A phenylalanine in a loop is the signature residue of this site, recurring beside a series of glycine-bearing strands. The target was a cell wall-active antibiotics response LiaF-like C-terminal domain-containing protein from Bacillota, and the binder was a helical minibinder of 74 residues. All structures and outcomes described here were computed, and remain plausible predictions that no measurement has tested.

Target sequence: MKKGKIIGVAGLAALAGSGYAAYKTMTKVKVLKATYDQVIAFNGSEKKYETFEGDSYAAVFAGVEIDLSEAEMVGDSASLRIYAEFAGVEITVPKDWNVKVDGIADKAGVSNQVDYRPDDTTSKRLTIDYNIKFAGLEIKRVDEEDTIEVEIEDEPSFGDPEIKESDAPAES

Starting binder: RRALLVYAHYFVAFVKDNGIKEGDPLYEIATAAEQVSKNYDDRAKLEEILKALEEYKDNPYANGLIFFVEKKLR

Co-folded model of the target and the binder:
């Protein structure tokens, strides 16, 4: 039984103050639940896979760790879809998987530490597709140390009036 | 590492853009996020920050930051 659960009620908008656009965030979370299998909002989540056949994650005001380091892929290929907004997502992949990473990052930072080898047809293949905004995504292989710096890709979007004036964080 | 730093950066921006002032729990959580970013490689500072964040453990906006700091300290 997870501890401290007497008060850990998911609808904590009243405790966080309804004026922080909590209503808009909760509406967004409901839409995401129709599209993603793992939706983490206002929380932290760590999942370690024994087998992997694919999954999809949406993280909103959240921290997420996806640990594939010891996973056995079902079949020869699998996909992982990531949505993140005001969130951080870390993905650890096994040393021998051929990992393709692609997607859309807007006012976000992606640190992809894995090489894709399009000519390698014998390794298990993982495709990671991301759609992230105001978020950080890091993809690394097992046993690799954190890389010190990948520049945050926030420059073109910081001149956007909506970011500064329209409560872009709240528009989630 | 990168995920945490970017998350902290945009959480601070969110708090500032919503006009949240000193004394509000969200302001204090954002201050902690900024301190985590500044002290990412300082374990003693991160432990101090995590201890300060325990006052806000029932605030849903603190959960992601606490998760990352606890993971970093592991």
């Amino acid at each position: 039984m997870k501890k401290g659960k007497i008060i850990g009620v998911a609808g904590l908008a009243a405790l966080a103050g309804s004026g922080y656009a909590a209503y808009k965030t909760m509406t967004k979370v409901k839409v995401l639940k129709a599209t993603y299998d793992q939706v983490i909002a206002f929380n932290g989540s760590e999942k370690k896979y024994e087998t992997f056949e694919g999954d999809s994650y949406a993280a909103v005001f959240a921290g997420v760790e996806i640990d594939l380091s010891e996973a056995e892929m079902v079949g020869d290929s699998a996909s992982l879809r990531i949505y993140a907004e005001f969130a951080g997502v870390e993905i650890t992949v096994p040393k021998d998987w051929n990992v393709k990473v692609d997607g859309i990052a807007d006012k976000a930072g992606v640190s992809n530490q894995v090489d894709y080898r399009p000519d390698d047809t014998t390794s298990k293949r993982l495709t990671i597709d991301y759609n992230i905004k105001f978020a950080g995504l890091e993809i690394k292989r097992v046993d690799e140390e954190d890389t010190i710096e990948v520049e945050i890709e926030d420059e073109p979007s910081f001149g956007d009036p909506e970011i500064k004036e329209s409560d872009a964080p709240a528009e989630s | 590492r990168r995920a945490l730093l970017v998350y902290a950066h945009y959480f601070v921006a969110f708090v500032k853009d919503n006009g949240i002032k000193e004394g509000d729990p969200l302001y204090e959580i954002a201050t902690a996020a900024e301190q985590v970013s500044k002290n990412y490689d300082d374990r003693a500072k991160l432990e101090e920050i995590l201890k300060a964040l325990e006052e806000y453990k029932d605030n849903p906006y603190a959960n992601g930051l606490i998760f990352f700091v606890e993971k970093k300290l592991r």

The target's loops presented Phe42, Phe61, Phe86 and Phe134, while its strands carried Gly44, Gly63, Gly88 and Gly136, bordered by glutamates. The binder met this surface mainly with its first and fourth helices. Every mutation below was made in the binder, on the running best of the time.

## Round 1: Y7D

Binder Tyr7, in the first helix, lay against target Phe86 and Ala87. With aspartate in its place, the design was far less likely to bind, by the model, and was set aside. No reliable bound arrangement emerged. A short, charged side chain probably could neither cover this nonpolar patch nor repay the cost of losing its water.

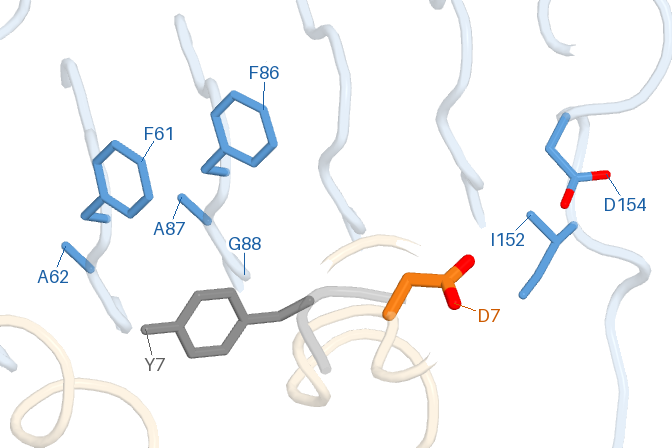
Y7D laid onto the earlier design's pose near target Phe61, Phe86 and Ala87, with the old side chain gray, the new one orange and target residues blue. Here and below, any dashes link polar atoms that lie close in one sampled model; some don't hold up in repeat predictions, and the text doesn't count them.

## Round 2: R2F

Binder Arg2 touched target Ser111 and Val150 and made a backbone hydrogen bond with Glu138. The modelled interaction grew stronger with phenylalanine, and R2F entered the running best. In a shifted pose, the ring kept those contacts and added target Gly109, Val110, Leu137 and the body of Glu138. A flat, nonpolar group seems to have covered these strands better than a flexible, charged one.

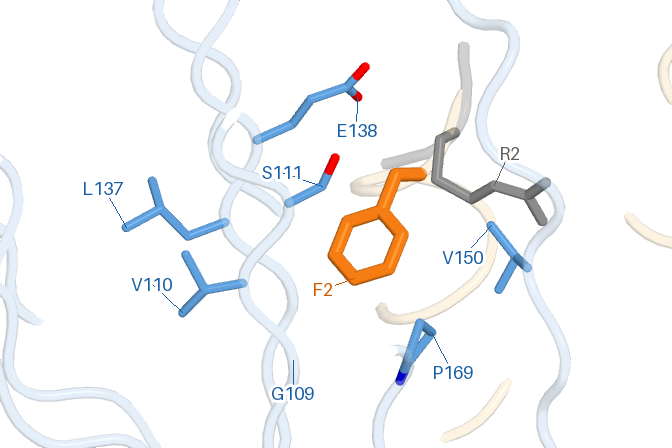
R2F with target Gly109, Val110, Ser111, Leu137 and Glu138.

## Round 3: H9Y/I49T

Neither binder His9, in the first helix, nor Ile49, in the third, had a lasting contact with the target. By the model, the double mutant was more likely to bind, and both mutations were carried forward. The new residues also stayed off the target, but the pose moved: binder Tyr7 gained contact with target Ala62 and Gly88 and a hydrogen bond to the Ala62 backbone. The benefit was presumably indirect and could not be assigned to either mutation.

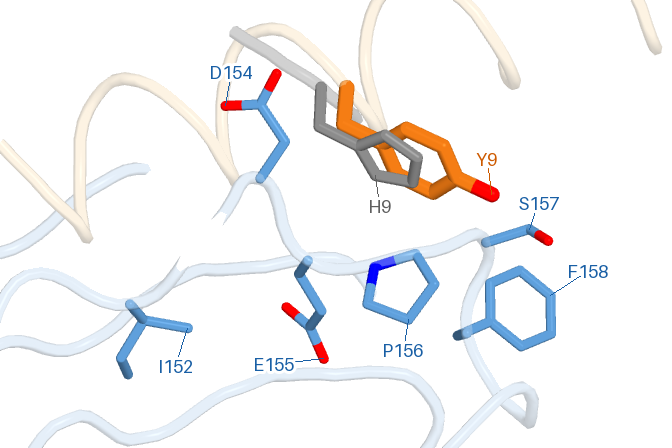
H9Y with target Ile152 and the stretch from Asp154 to Phe158.

## Round 4: F2W/V6T

Binder Phe2 covered target Gly109 to Ser111, Leu137 and Glu138, while Val6 rested on target Ala135 and Gly136. The pair greatly weakened the modelled interaction and was dropped. Tryptophan reached target Phe158 and hydrogen-bonded to the Gly109 backbone but left Leu137; threonine kept valine's partners. Binder Tyr7 lost its bond to target Ala62. The bigger ring may have displaced the helix, or the hydroxyl may have suited its nonpolar surroundings poorly.

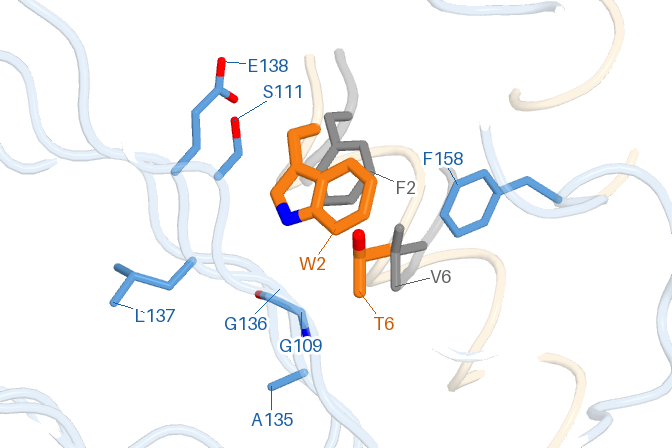
F2W/V6T with target Gly109, Ser111, Ala135, Gly136 and Phe158.

## Round 5: Y7M/F67Y

Binder Tyr7 now spanned target Phe61, Ala62 and Phe86 to Gly88. Binder Phe67, in the fourth helix, lay across target Gly44 to Glu46 and Gly63 to Glu65. This variant was much less likely to bind, by the model, and was not kept. Methionine touched target Phe86, Ala87 and Ala135 without the Ala62 hydrogen bond, and the new tyrosine retained only Gly44. Both positions lost coverage, so either could have been responsible.

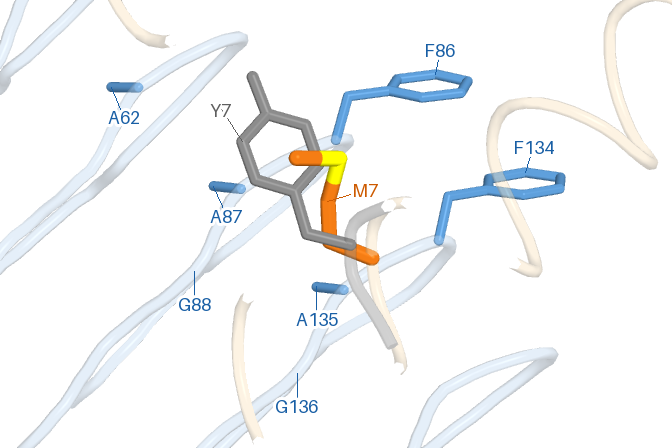
Y7M with target Ala62, Phe86, Ala87, Gly88 and Ala135.

## Round 6: Y61F/K71R

Binder Tyr61 sat against target Phe42 and Phe61, and binder Lys71 touched target Glu46 and Glu65, forming a salt bridge with the former. The modelled interaction was essentially unchanged, so the running best stood. Phenylalanine additionally reached target Ser18, Ala21 and Ala22, and arginine bridged both glutamates. Why these extra contacts brought no gain was unclear.

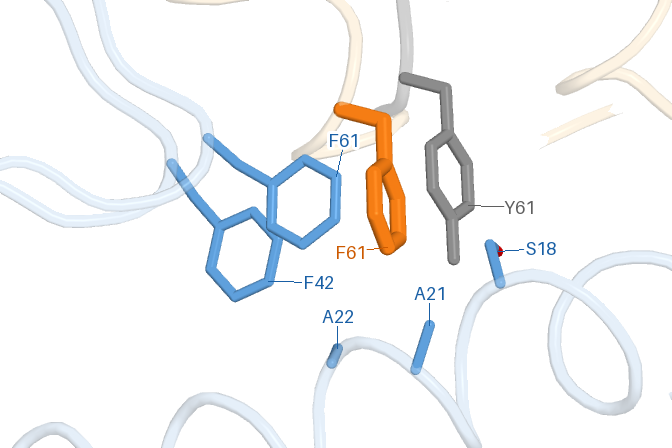
Y61F with target Ser18, Ala21, Ala22, Phe42 and Phe61.

## Round 7: N63R/F68L

Binder Asn63 touched target Phe42 and Asn43 and hydrogen-bonded to the Phe42 backbone, while binder Phe68 covered target Gly63, Glu65 and Gly88. Binding became far less likely, by the model, and neither mutation was retained. Arginine kept the neighbours but not the hydrogen bond, leucine reached only target Gly63, and binder Tyr7 came away from target Ala62. Losing a well-placed amide, a broad ring or both plausibly unsettled the interface.

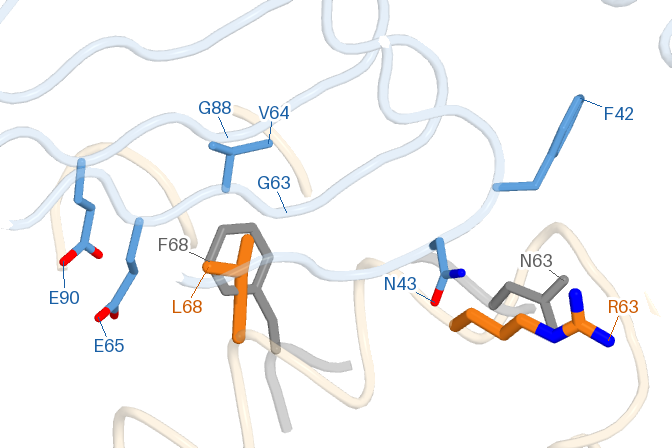
N63R/F68L with target Phe42, Asn43, Gly63, Glu65 and Gly88.

## Round 8: F67W

Binder Phe67 still straddled the target strands bearing Gly44 and Gly63. Tryptophan strengthened the modelled interaction and joined the running best. It touched the same target residues, while a shift in pose brought binder Phe14 onto target Ala21 at the expense of a few other contacts. Because glycine has no side chain, it leaves a flat stretch of backbone exposed, which the wider indole ring probably covered more fully.

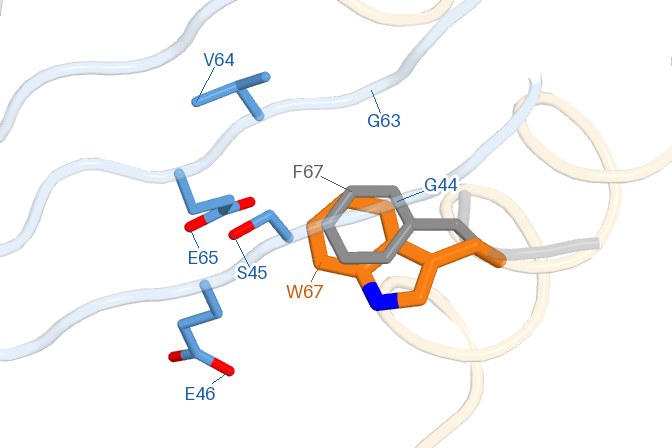
F67W with target Gly44, Ser45, Glu46, Gly63, Val64 and Glu65.

## Round 9: Y7L/W67S

Binder Tyr7 by now hydrogen-bonded to the backbones of target Phe61 and Ala62 as well as covering Phe86 to Gly88, and binder Trp67 lay over target Gly44 and Gly63. Replacing both left a design far less likely to bind, by the model, and it was discarded. The complex could not be placed with any certainty. Leucine offers no side-chain hydrogen bond and serine little surface, so two likely anchors went at once.

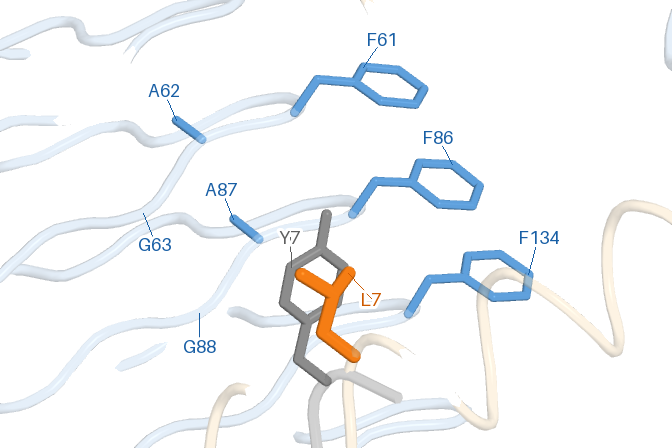
Y7L with target Phe61, Ala62, Gly63, Phe86, Ala87 and Gly88.

## Round 10: R1G/Y61F

Binder Arg1 touched target Asp146 and Val150, with a backbone hydrogen bond to the former. Binder Tyr61 contacted target Leu15, Phe42 and Phe61. The modelled interaction became stronger, and this pair was adopted. Glycine only grazed target Glu90 and Glu138, while phenylalanine exchanged Leu15 for Ala21 and Ala22. Binder Ile20 and Leu26 also met target Gly17 and Ser18, respectively.

Closer contact with this target helix may have helped. However, Y61F had brought no net change alongside K71R, and neither mutation in this round was tested alone.

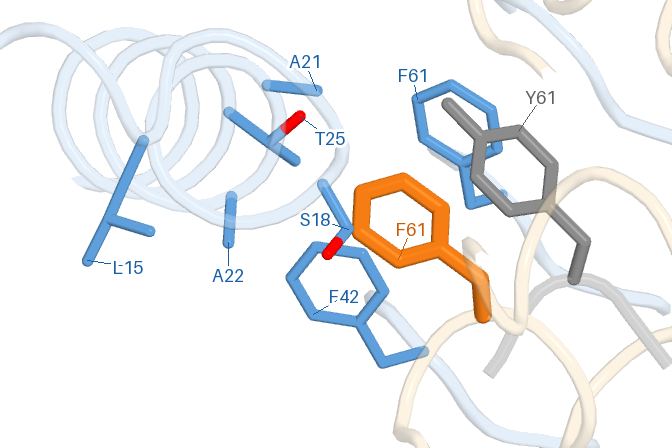
Y61F with target Leu15, Ala21, Ala22, Phe42 and Phe61.

## Round 11: F61P

Binder Phe61 linked target Ala21 and Ala22 with target Phe42 and Phe61. Proline made binding less likely, by the model, and was rejected. Of those partners it kept only target Phe61, and binder Tyr7 lost its bond to that residue's backbone. Proline was probably too small to span the gap and may also have altered the fourth helix.

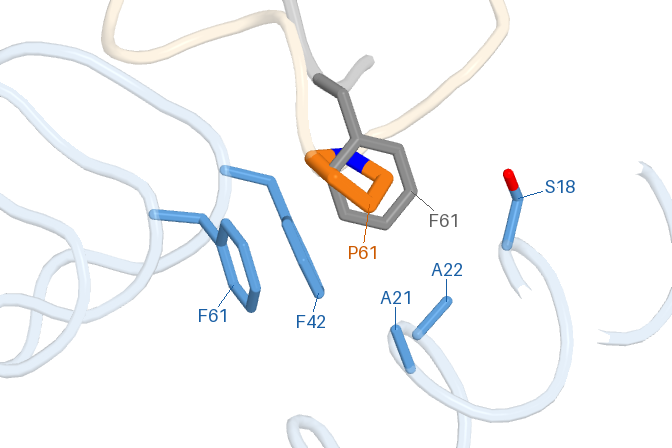
F61P with target Ala21, Ala22, Phe42 and Phe61.

## Round 12: E34D

Binder Glu34, in the second helix, made no persistent target contact. Shortening it to aspartate left the modelled interaction about the same, and the running best was unchanged. Aspartate likewise stayed clear of the target, consistent with a harmless exchange of like charges outside the interface.

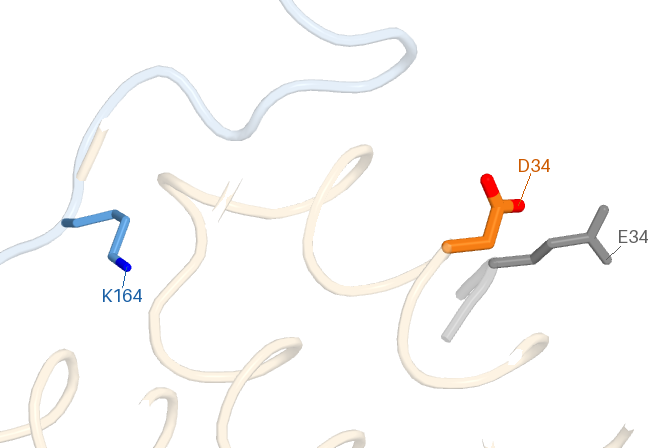
E34D with target Lys164.

## Round 13: L5F

Binder Leu5 belonged to the first helix but did not regularly touch the target. By the model, the phenylalanine variant was about as likely to bind, and it was not taken forward. The ring found no steady partner, and binder Trp67 lost contact with target Glu65 at no evident cost. Added aromatic surface apparently offered little without something to rest against.

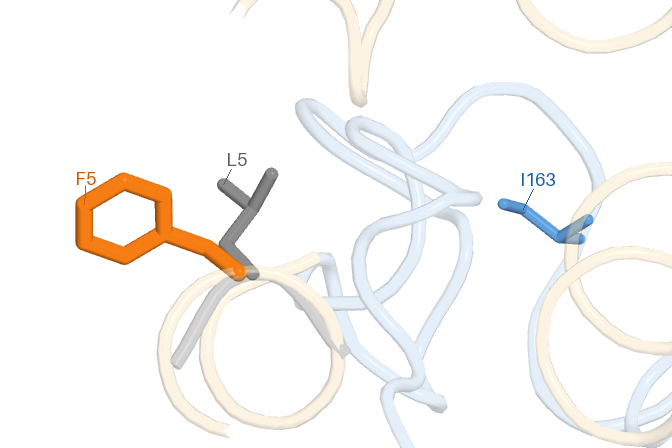
L5F with target Ile163.

## Round 14: G64H

Binder Gly64, in the fourth helix, only brushed target Phe42, Asn43 and Phe61 to Gly63. Histidine made the modelled interaction much weaker, so glycine stayed. The new ring contacted target Phe61 to Gly63 and hydrogen-bonded to the Gly63 backbone. Yet the pose shifted, costing the hydrogen bonds from binder Phe2 to target Glu138 and from binder Tyr7 to target Phe61. Glycine's lack of bulk had probably allowed the helix to sit close.

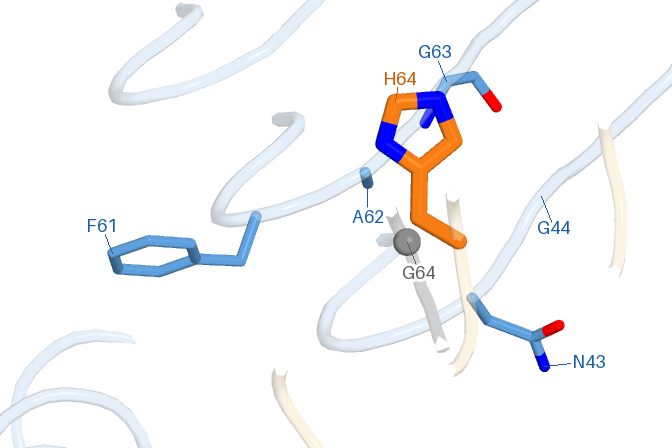
G64H with target Asn43, Gly44, Phe61, Ala62 and Gly63.

## Round 15: F14I/F61I

Binder Phe14 touched target Ala21, Phe61 and Phe86, and binder Phe61 touched target Ala21, Ala22, Phe42 and Phe61. With isoleucine at both positions, the design was less likely to bind, by the model, and was not kept. Binder Ile14 met target Ala10, Phe86 and Phe134, whereas binder Ile61 retained only target Ala21 and Phe61. Branched side chains seemed to fit this aromatic cluster less well than rings, though their separate effects were unresolved.

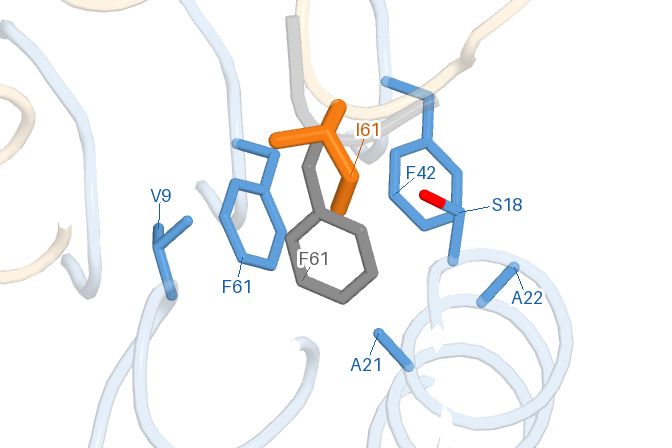
F61I with target Ser18, Ala21, Ala22, Phe42 and Phe61.

## The final design and the target's preferences

The best design overall came from round 10 and carried R1G/R2F/H9Y/I49T/Y61F/F67W. By the model, it was far more likely to bind than the starting binder, and its interface was predicted with confidence.

Final binder: GFALLVYAYYFVAFVKDNGIKEGDPLYEIATAAEQVSKNYDDRAKLEETLKALEEYKDNPFANGLIWFVEKKLR

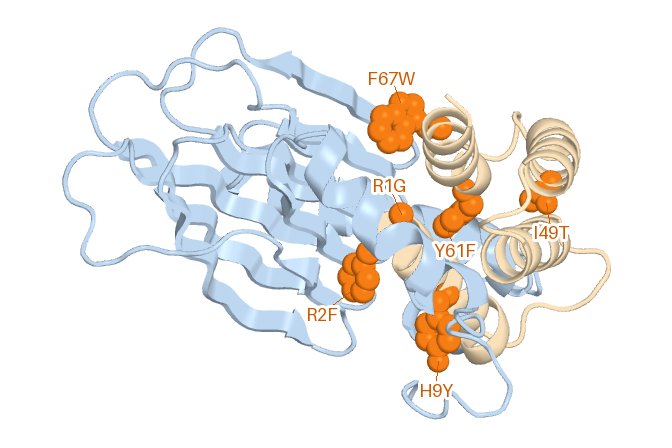
The final complex, with the target pale blue, the binder pale orange and side chains that differ from the start as orange spheres.

The predictions favored flat aromatic side chains over the target's glycine-bearing strands: binder Phe2 near target Gly109 and Leu137, binder Trp67 across target Gly44 and Gly63, and binder Phe68 beside target Gly88. Position 7 appeared to need tyrosine, which combined a ring with hydrogen bonds to the target backbone. Rings at binder positions 14 and 61 suited the phenylalanine loops, and position 64 was better left as glycine.

Binder Tyr10 and Phe11 also met those loops, Asn63 bonded to the target Phe42 backbone, and Lys71 and Arg74 paired with target glutamates, although none of these was tested alone. The predictions argued against charge at position 7, bulk at position 64, and replacing the interface rings with smaller or aliphatic side chains, even where a substitution added contacts of its own.